Fitting a two-helix minibinder to a DUF3598 domain

This site posed the problem of covering exposed hydrophobic side chains on a set of β-strands while satisfying the charges and backbone groups around them. The target was a DUF3598 domain-containing protein from Actinomycetes, and the binder was a 70-residue design that laid two helices across those strands.

Target: MTLRDFLEQTLGVWDGFYVHLSPDGEVVERFPSRQELRLEGTRWYERIVYRPGSAEESVSDFRGELDASGQLKLGMAGFTGQAVLIDRRTLFFTGEWEDSGVRVNELVTLPGEHAKVRLWQRFQGGELVGCSIIRETRRVGAVPEHWR

Starting binder: MSEIEKSLFKEALKSVEQFDRFLKDVEERRARSGGGDDEDDDFALESIKYNFERLKRRIYRAYRKKFLQQ

Co-folded model of the target and the binder:
């Protein structure tokens, strides 16, 4: 099992639900999401639509590339990161926003073919500033919309 | 396994250990305060604990396989 094999398992459209926690463990937000993942050759693309269809809807786009060693590296303006395969259903990602110095750690697991769980931790100056858990269900047969 | 992959694994383990401590601290604070808490927040936190425990087991199993077998 390679990192590419793991990424291929994650492709498509996912309906998700975010729970954001403060560093004190208070639930500060809960909201739905849509995640769209594509891999074209070695180029990896992610779009996350937060609160889809609402007045507060917003979008984040991430881009990366699988290198010759099979590692995923994100190389987009203001953010750099990399990933490692932990086991056949678990990936660890770590990255940093250059302007703020905020570091992000993410653990992604696939408990089933159509289920995904992601854990985000955010650090500033080595201190935890927030975390999130995201539970996602595959929208079977759907194609990423922003790339049509 | 490359040195970069070893370093990332160790960082993943630190991430898990930090979150484990975080959840324990949250549980302790909630046990002390008691009243006024949202039942939906309690459900969300229990779901987080459940999913995190499963993730923790996978990470430790992978670590044992890759670093402690010999």
């Amino acid at each position: 099992m390679t990192l590419r094999d793991f990424l291929e398992q994650t492709l498509g459209v996912w309906d998700g639900f975010y729970v954001h926690l403060s560093p004190d463990g208070e639930v500060v937000e809960r909201f739905p999401s849509r995640q769209e993942l594509r891999l074209e050759g070695t180029r990896w693309y992610e779009r996350i639509v937060y609160r889809p269809g609402s007045a507060e809807e917003s979008v984040s786009d991430f881009r990366g590339e699988l290198d010759a060693s099979g590692q995923l590296k994100l190389g987009m303006a203001g953010f750099t990161g990399q990933a490692v395969l932990i086991d056949r259903r678990t990936l660890f990602f770590t990255g940093e926003w250059e302007d703020s110095g905020v570091r992000v750690n993410e653990l992604v697991t696939l408990p089933g073919e159509h289920a995904k769980v992601r854990l985000w931790q955010r650090f500033q100056g080595g201190e935890l500033v927030g975390c999130s858990i995201i539970r996602e269900t595959r929208r079977v047969g759907a194609v990423p919309e922003h790339w049509r | 396994m490359s040195e970069i992959e070893k370093s990332l694994f160790k960082e993943a383990l630190k991430s898990v250990e930090q979150f484990d401590r975080f959840l324990k601290d949250v549980e302790e604070r909630r046990a002390r305060s008691g009243g006024g808490d949202d039942e939906d927040d309690d459900f969300a936190l229990e779901s987080i604990k459940y999913n995190f425990e499963r993730l923790k087991r996978r990470i430790y199993r992978a670590y044992r396989k890759k670093f402690l077998q010999q």

Every structure and binding outcome here was predicted, and none came from measurement. Each step changed the reference, the best design up to that point.

The first step, p.Asp41Gln in helix 2, was expected to weaken binding. Asp41 had packed against the target's Val27 and formed a salt bridge with its Arg30. Neutral glutamine kept the packing but gave up the salt bridge with no new polar partner, a plausible source of the loss.

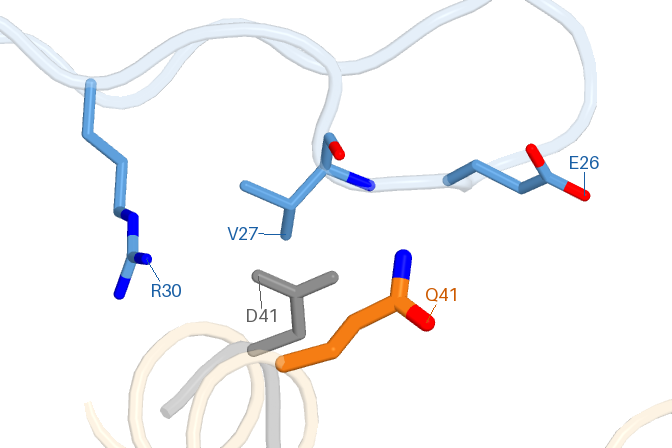
The binder change p.Asp41Gln near target Glu26, Val27 and Arg30, with the old side chain gray, the new one orange and target residues blue. Here and below, any dashes link polar atoms that lie close in one sampled model; the text follows the consensus of the predictions, so the two can differ.

The p.Ile59Leu variant, also in helix 2, was predicted to bind about as well. Both isomers rested on the target's Ile86, which seemed indifferent to where the side chain branched. The reference stayed.

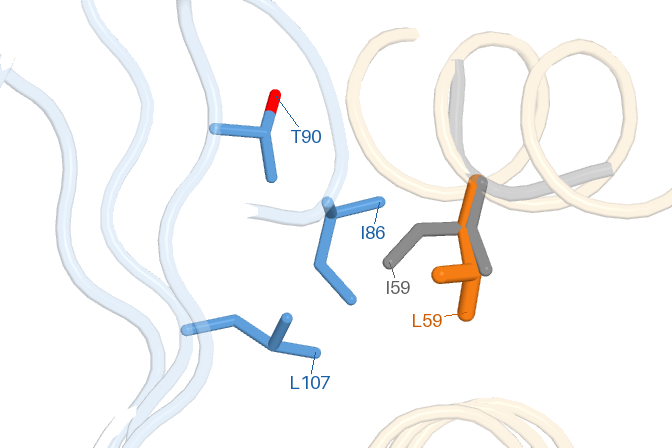
Binder p.Ile59Leu near target Ile86, Thr90 and Leu107.

Next to the reference, p.Lys66Glu gave far worse predicted binding. Lys66, late in helix 2, had only grazed the target's Leu85 and Ile86, yet the variant could not be placed reliably. Reversing the charge near target Asp87 may have mattered, but such faint contacts did not explain the result.

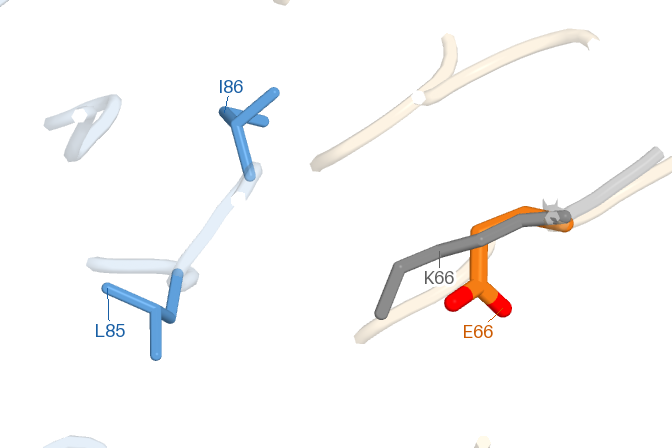
Binder p.Lys66Glu near target Leu85 and Ile86.

The change p.Asp41Leu was expected to weaken binding greatly. The model settled on no dependable arrangement. Leucine could not replace aspartate's salt bridge to target Arg30, and a wholly nonpolar side chain probably suited this polar edge poorly.

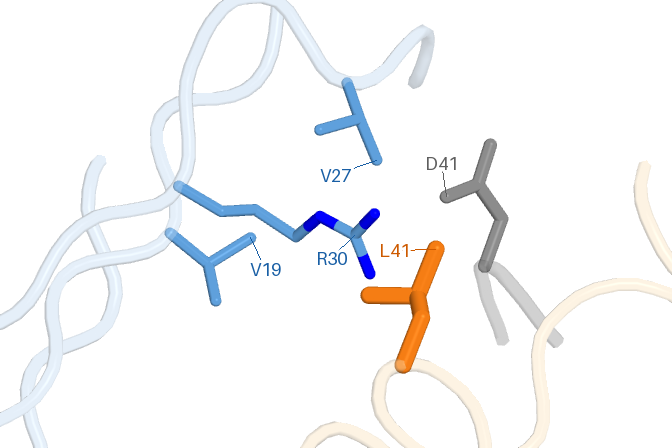
Binder p.Asp41Leu near target Val19, Val27 and Arg30.

The p.Leu8Phe variant, in helix 1, was modelled as binding far worse. Leu8 had fitted against the target's Gln82 and Val84, whereas phenylalanine left the docking uncertain. The rigid ring may have been too large for that space.

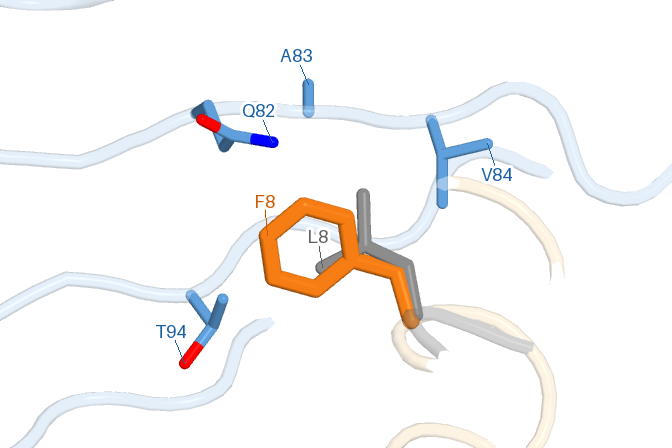
Binder p.Leu8Phe near target Gln82, Ala83, Val84 and Thr94.

Compared with the reference, p.Glu11Gln in helix 1 had better predicted binding. Glutamine still lay on the target's Phe92 but lost glutamate's salt bridge to target Arg103. Perhaps a neutral amide cost less to shield from water beside the aromatic ring, though the contacts alone showed no gain. This variant became the reference.

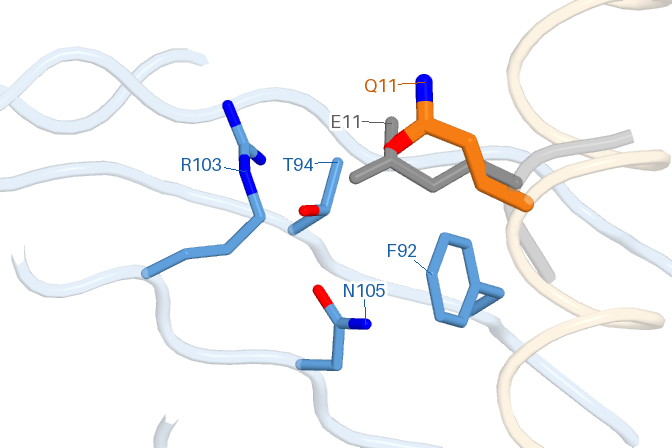
Binder p.Glu11Gln near target Phe92, Thr94, Arg103 and Asn105.

The change p.Asp41Ser was expected to improve binding. Serine traded the salt bridge with target Arg30 for hydrogen bonds to target Glu26 and the Val27 backbone, while the binder's Asp40 paired with Arg30. A short hydroxyl side chain apparently fitted this edge better than aspartate, glutamine or leucine. It was carried forward.

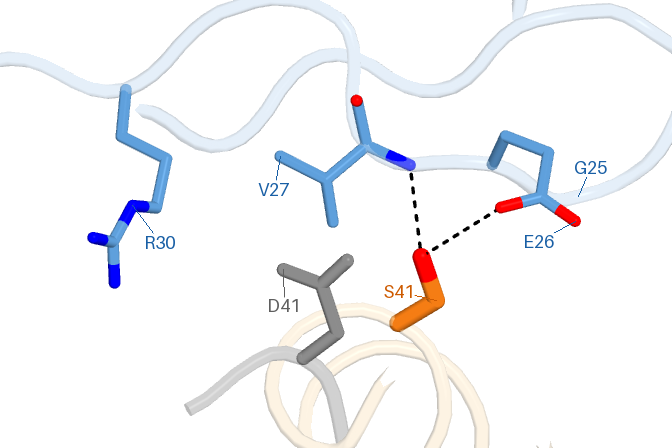
Binder p.Asp41Ser near target Gly25, Glu26, Val27 and Arg30.

The variant combining p.Ile4Glu, p.Ser15Ala and p.Asp40Glu was predicted to bind worse. In helix 1, Glu4 kept isoleucine's contact with target Gln71 and paired with Lys73, but approached the like-charged Asp67. Ala15 added target Asn105 to serine's Phe92 contact, and Glu40 in helix 2 kept the Arg30 salt bridge. No single change could be blamed from this step.

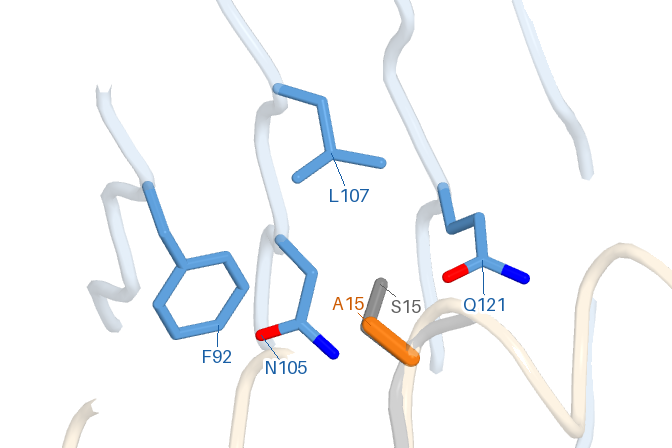
Binder p.Ser15Ala near target Phe92, Asn105, Leu107 and Gln121.

Against the same reference, p.Ile4Glu alone gave far worse predicted binding. It exchanged packing on the target's Gln71 for a salt bridge with its Lys73, and contacts shifted along helix 1. The new ion pair evidently did not compensate, though why the change cost more alone than in company was unclear.

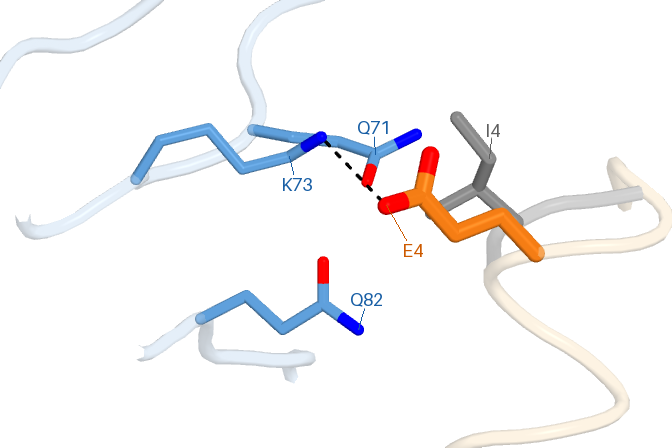
Binder p.Ile4Glu near target Gln71, Lys73 and Gln82.

The change p.Ala62Gln in helix 2 was expected to weaken binding sharply. Alanine had sat against the target's Ile86, and glutamine reached Asp87 as well. Farther away, the binder's Phe19 lost target Leu119, so in this design the longer side chain may have disturbed how the helices sat.

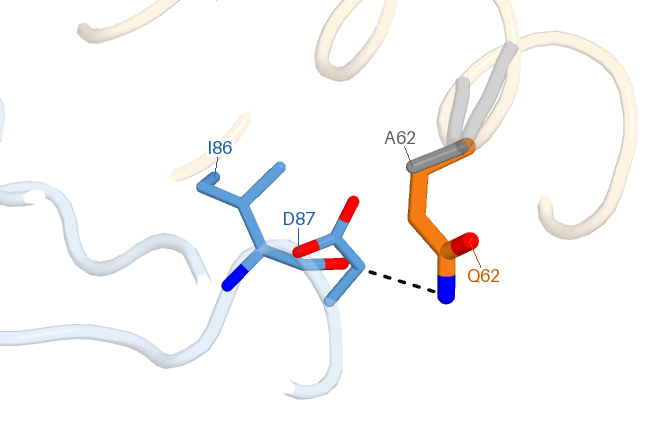
Binder p.Ala62Gln near target Ile86 and Asp87.

The p.Leu45Arg variant was computed to bind worse. Leu45 in helix 2 had covered the target's Leu21 and Gly25, whereas arginine made only a hydrogen bond to the Gly25 backbone. Binder Asp40 also lost its salt bridge. A polar contact was probably poor payment for the hydrophobic one.

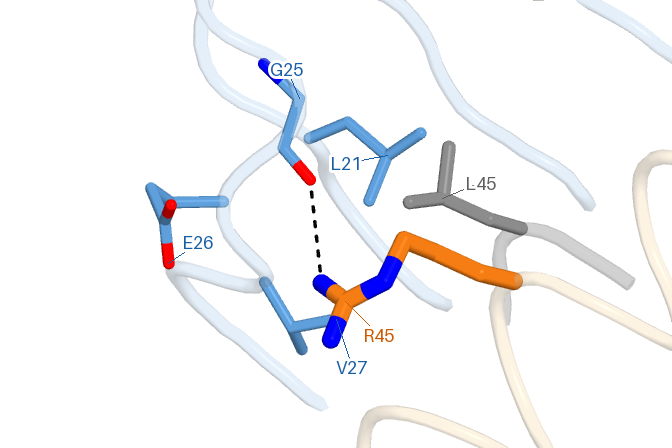
Binder p.Leu45Arg near target Leu21, Gly25, Glu26 and Val27.

Next to the reference, p.Ser15Leu with p.Ser41Asp and p.Ser47Gln gave far worse predicted binding. Leu15 extended serine's Phe92 contact to the target's Asn105, Leu107 and Gln121. Asp41 swapped serine's hydrogen bonds for the Arg30 salt bridge, undoing an earlier gain, and Gln47 in helix 2 lost the hydrogen bond to target Arg135. Broader packing did not rescue the combination.

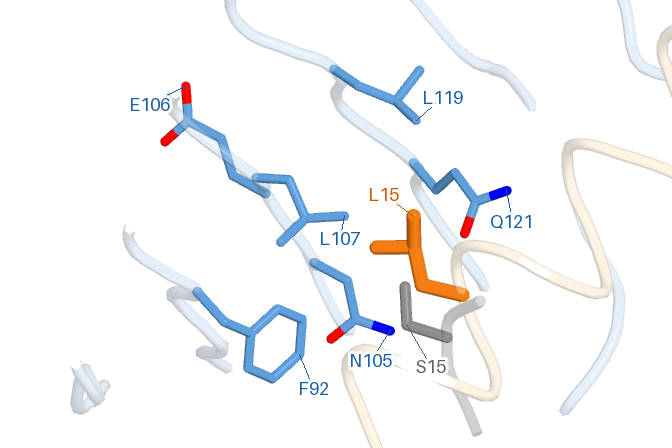
Binder p.Ser15Leu near target Phe92, Asn105, Glu106, Leu107, Leu119 and Gln121.

The change p.Arg58Val in helix 2 was expected to weaken binding severely. Arg58 had formed a salt bridge with the target's Asp87 and a hydrogen bond with its Thr90, despite lying near Arg88. Valine could make neither, which probably explains why no convincing complex emerged.

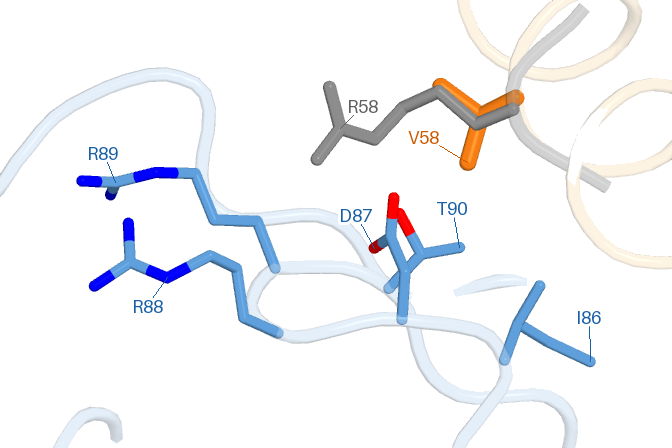
Binder p.Arg58Val near target Ile86, Asp87, Arg88, Arg89 and Thr90.

The variant carrying p.Gln18Phe, p.Phe22Trp and p.Glu53Gln was predicted to bind better. In helix 1, Gln18 had touched the target's Phe123 and hydrogen-bonded to Gln121 through backbone; Phe18 packed against both and Leu128. Trp22 kept phenylalanine's contacts with target Leu128 and Cys131, and replaced packing on Pro23 and Gly25 with a hydrogen bond to the Pro23 backbone. Position 53 in helix 2 had no lasting partner before or after. The aromatics looked the likelier contributors, but none of the changes was isolated. All three entered the reference.

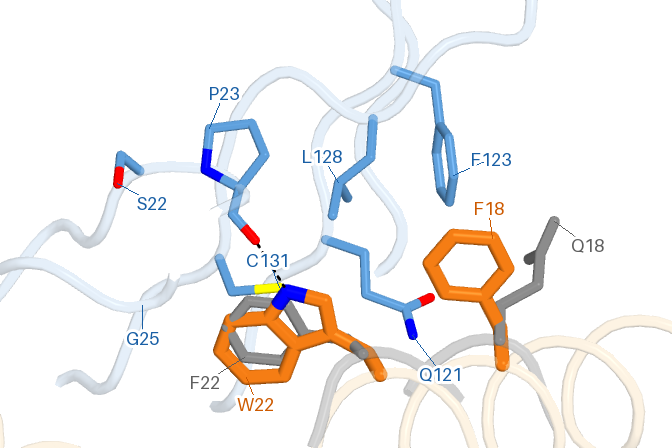
Binder p.Phe22Trp and p.Gln18Phe near target Ser22, Pro23, Gly25, Gln121, Phe123, Leu128 and Cys131.

Compared with this reference, p.Ile4Glu, p.Asp40Glu and p.Ala62Gln together gave about equal predicted binding. Ile4 now only brushed the target, while Glu4 again met its Gln71, Lys73 and Asp67. Glu40 held target Arg30, and Gln62 spanned Ile86 and Asp87. Two previously costly changes were thus tolerated, suggesting that their effects depended on the surrounding sequence. None was kept.

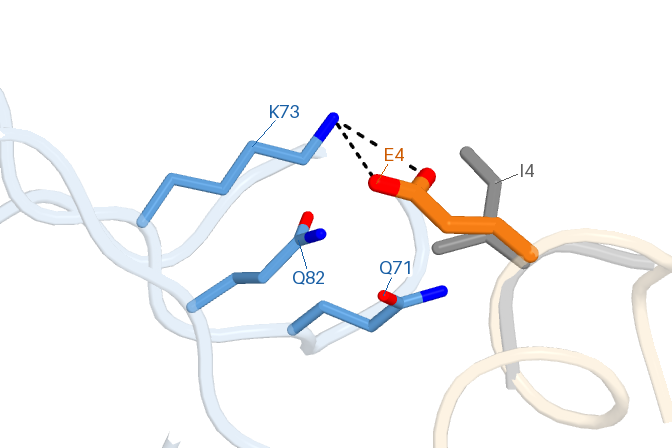
Binder p.Ile4Glu near target Gln71, Lys73 and Gln82.

Together, p.Asp37Asn, p.Arg58Ile and p.Lys66Pro were expected to weaken binding. Position 37, in the binder's loop, stayed without a regular partner. Ile58 merely leaned on the target's Asp87 and Thr90 where arginine had bonded to them. Pro66 lost lysine's hydrogen bond to the target's Leu85 backbone and may have distorted the helix. Either loss could have contributed.

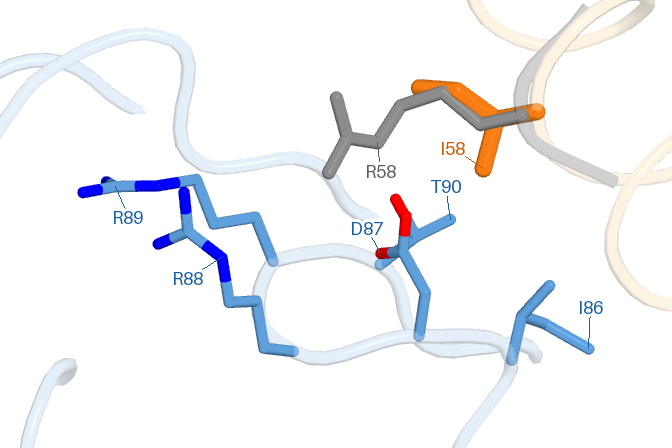
Binder p.Arg58Ile near target Ile86, Asp87, Arg88, Arg89 and Thr90.

The p.Asp40Glu variant was modelled as binding about as well. Glutamate preserved the salt bridge to the target's Arg30 and added packing on it and Val27. Either acid apparently had enough reach, and the reference stood.

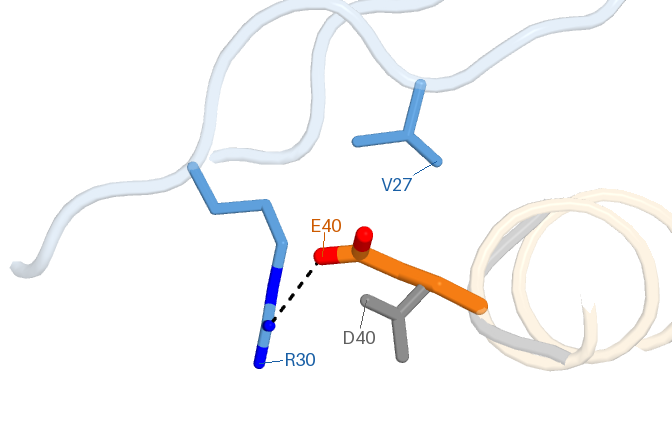
Binder p.Asp40Glu near target Val27 and Arg30.

Next to the reference, p.Ser15Ala gave much the same predicted binding. Alanine lost the hydroxyl's hydrogen bond to target Gln121, but kept the backbone one and touched Asn105. The hydroxyl seemed dispensable, although serine was retained.

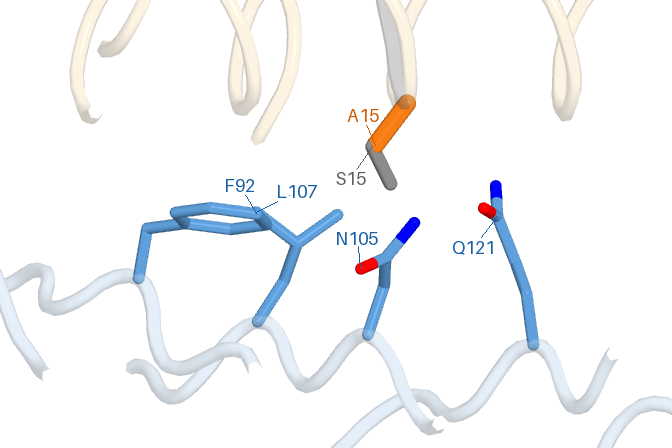
Binder p.Ser15Ala near target Phe92, Asn105, Leu107 and Gln121.

The combination of p.Phe18Tyr, p.Ser41Ala and p.Ala62Arg was expected to weaken binding greatly. Tyr18 kept phenylalanine's partners, Ala41 lost the hydrogen bond to the target's Val27 backbone, and Arg62 added one to the Ile86 backbone. Binder Ile48 also left target Leu21. The missing hydroxyl at 41 and the bulk at 62 were both plausible causes, but could not be separated.

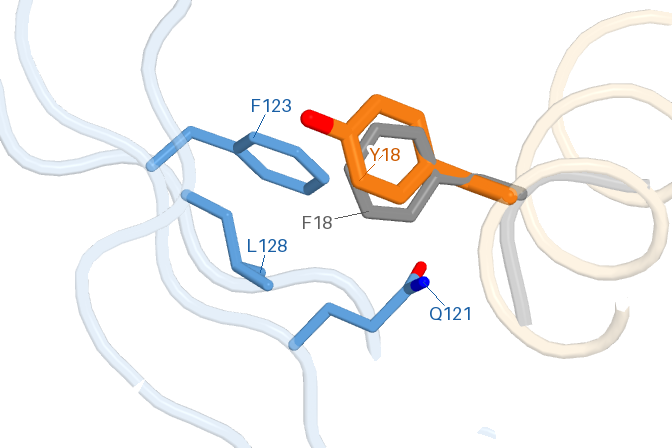
Binder p.Phe18Tyr near target Gln121, Phe123 and Leu128.

The best design overall carried p.Glu11Gln, p.Gln18Phe, p.Phe22Trp, p.Asp41Ser and p.Glu53Gln. It was predicted to bind far better than the start, with a confidently modelled interface.

Final binder: MSEIEKSLFKQALKSVEFFDRWLKDVEERRARSGGGDDEDSDFALESIKYNFQRLKRRIYRAYRKKFLQQ

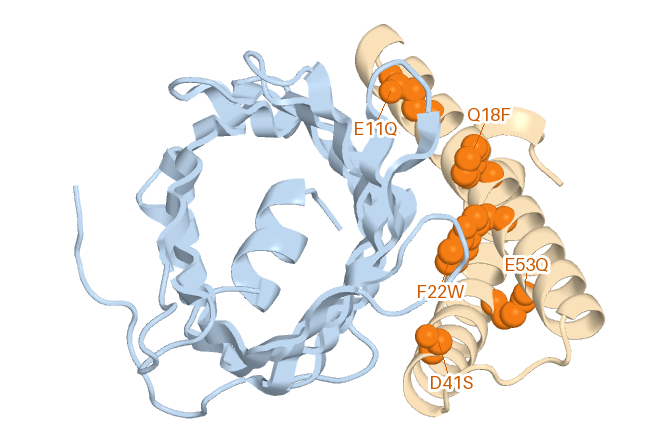
The whole final complex, with the target pale blue, the binder pale orange and side chains that differ from the start as orange spheres.

For this target, the predictions favored a hydrophobic center. Binder Phe19, Leu45, Ile48, Leu55 and Ile59 covered the target's Leu21, Ile86, Leu107, Leu119 and Ile133, although only 45 and 59 were varied. Aromatics at 18 and 22, tested only as part of one group, suited the patch around target Phe123, Leu128 and Cys131. Leucine was preferred to phenylalanine at 8, and neutral glutamine to glutamate at 11. Position 15 accepted serine or alanine, and alanine was the safest choice at 62.

Around the rim, the predictions favored serine at 41 for the target's Val27 backbone, either acid at 40 for Arg30, arginine at 58 for Asp87 and Thr90, and lysine at 66 near the Leu85 backbone. They argued against glutamine or leucine at 41, arginine at 45, a nonpolar residue at 58 and glutamate at 66, and counselled caution with glutamate at 4. An extra salt bridge or wider packing did not by itself make for better predicted binding.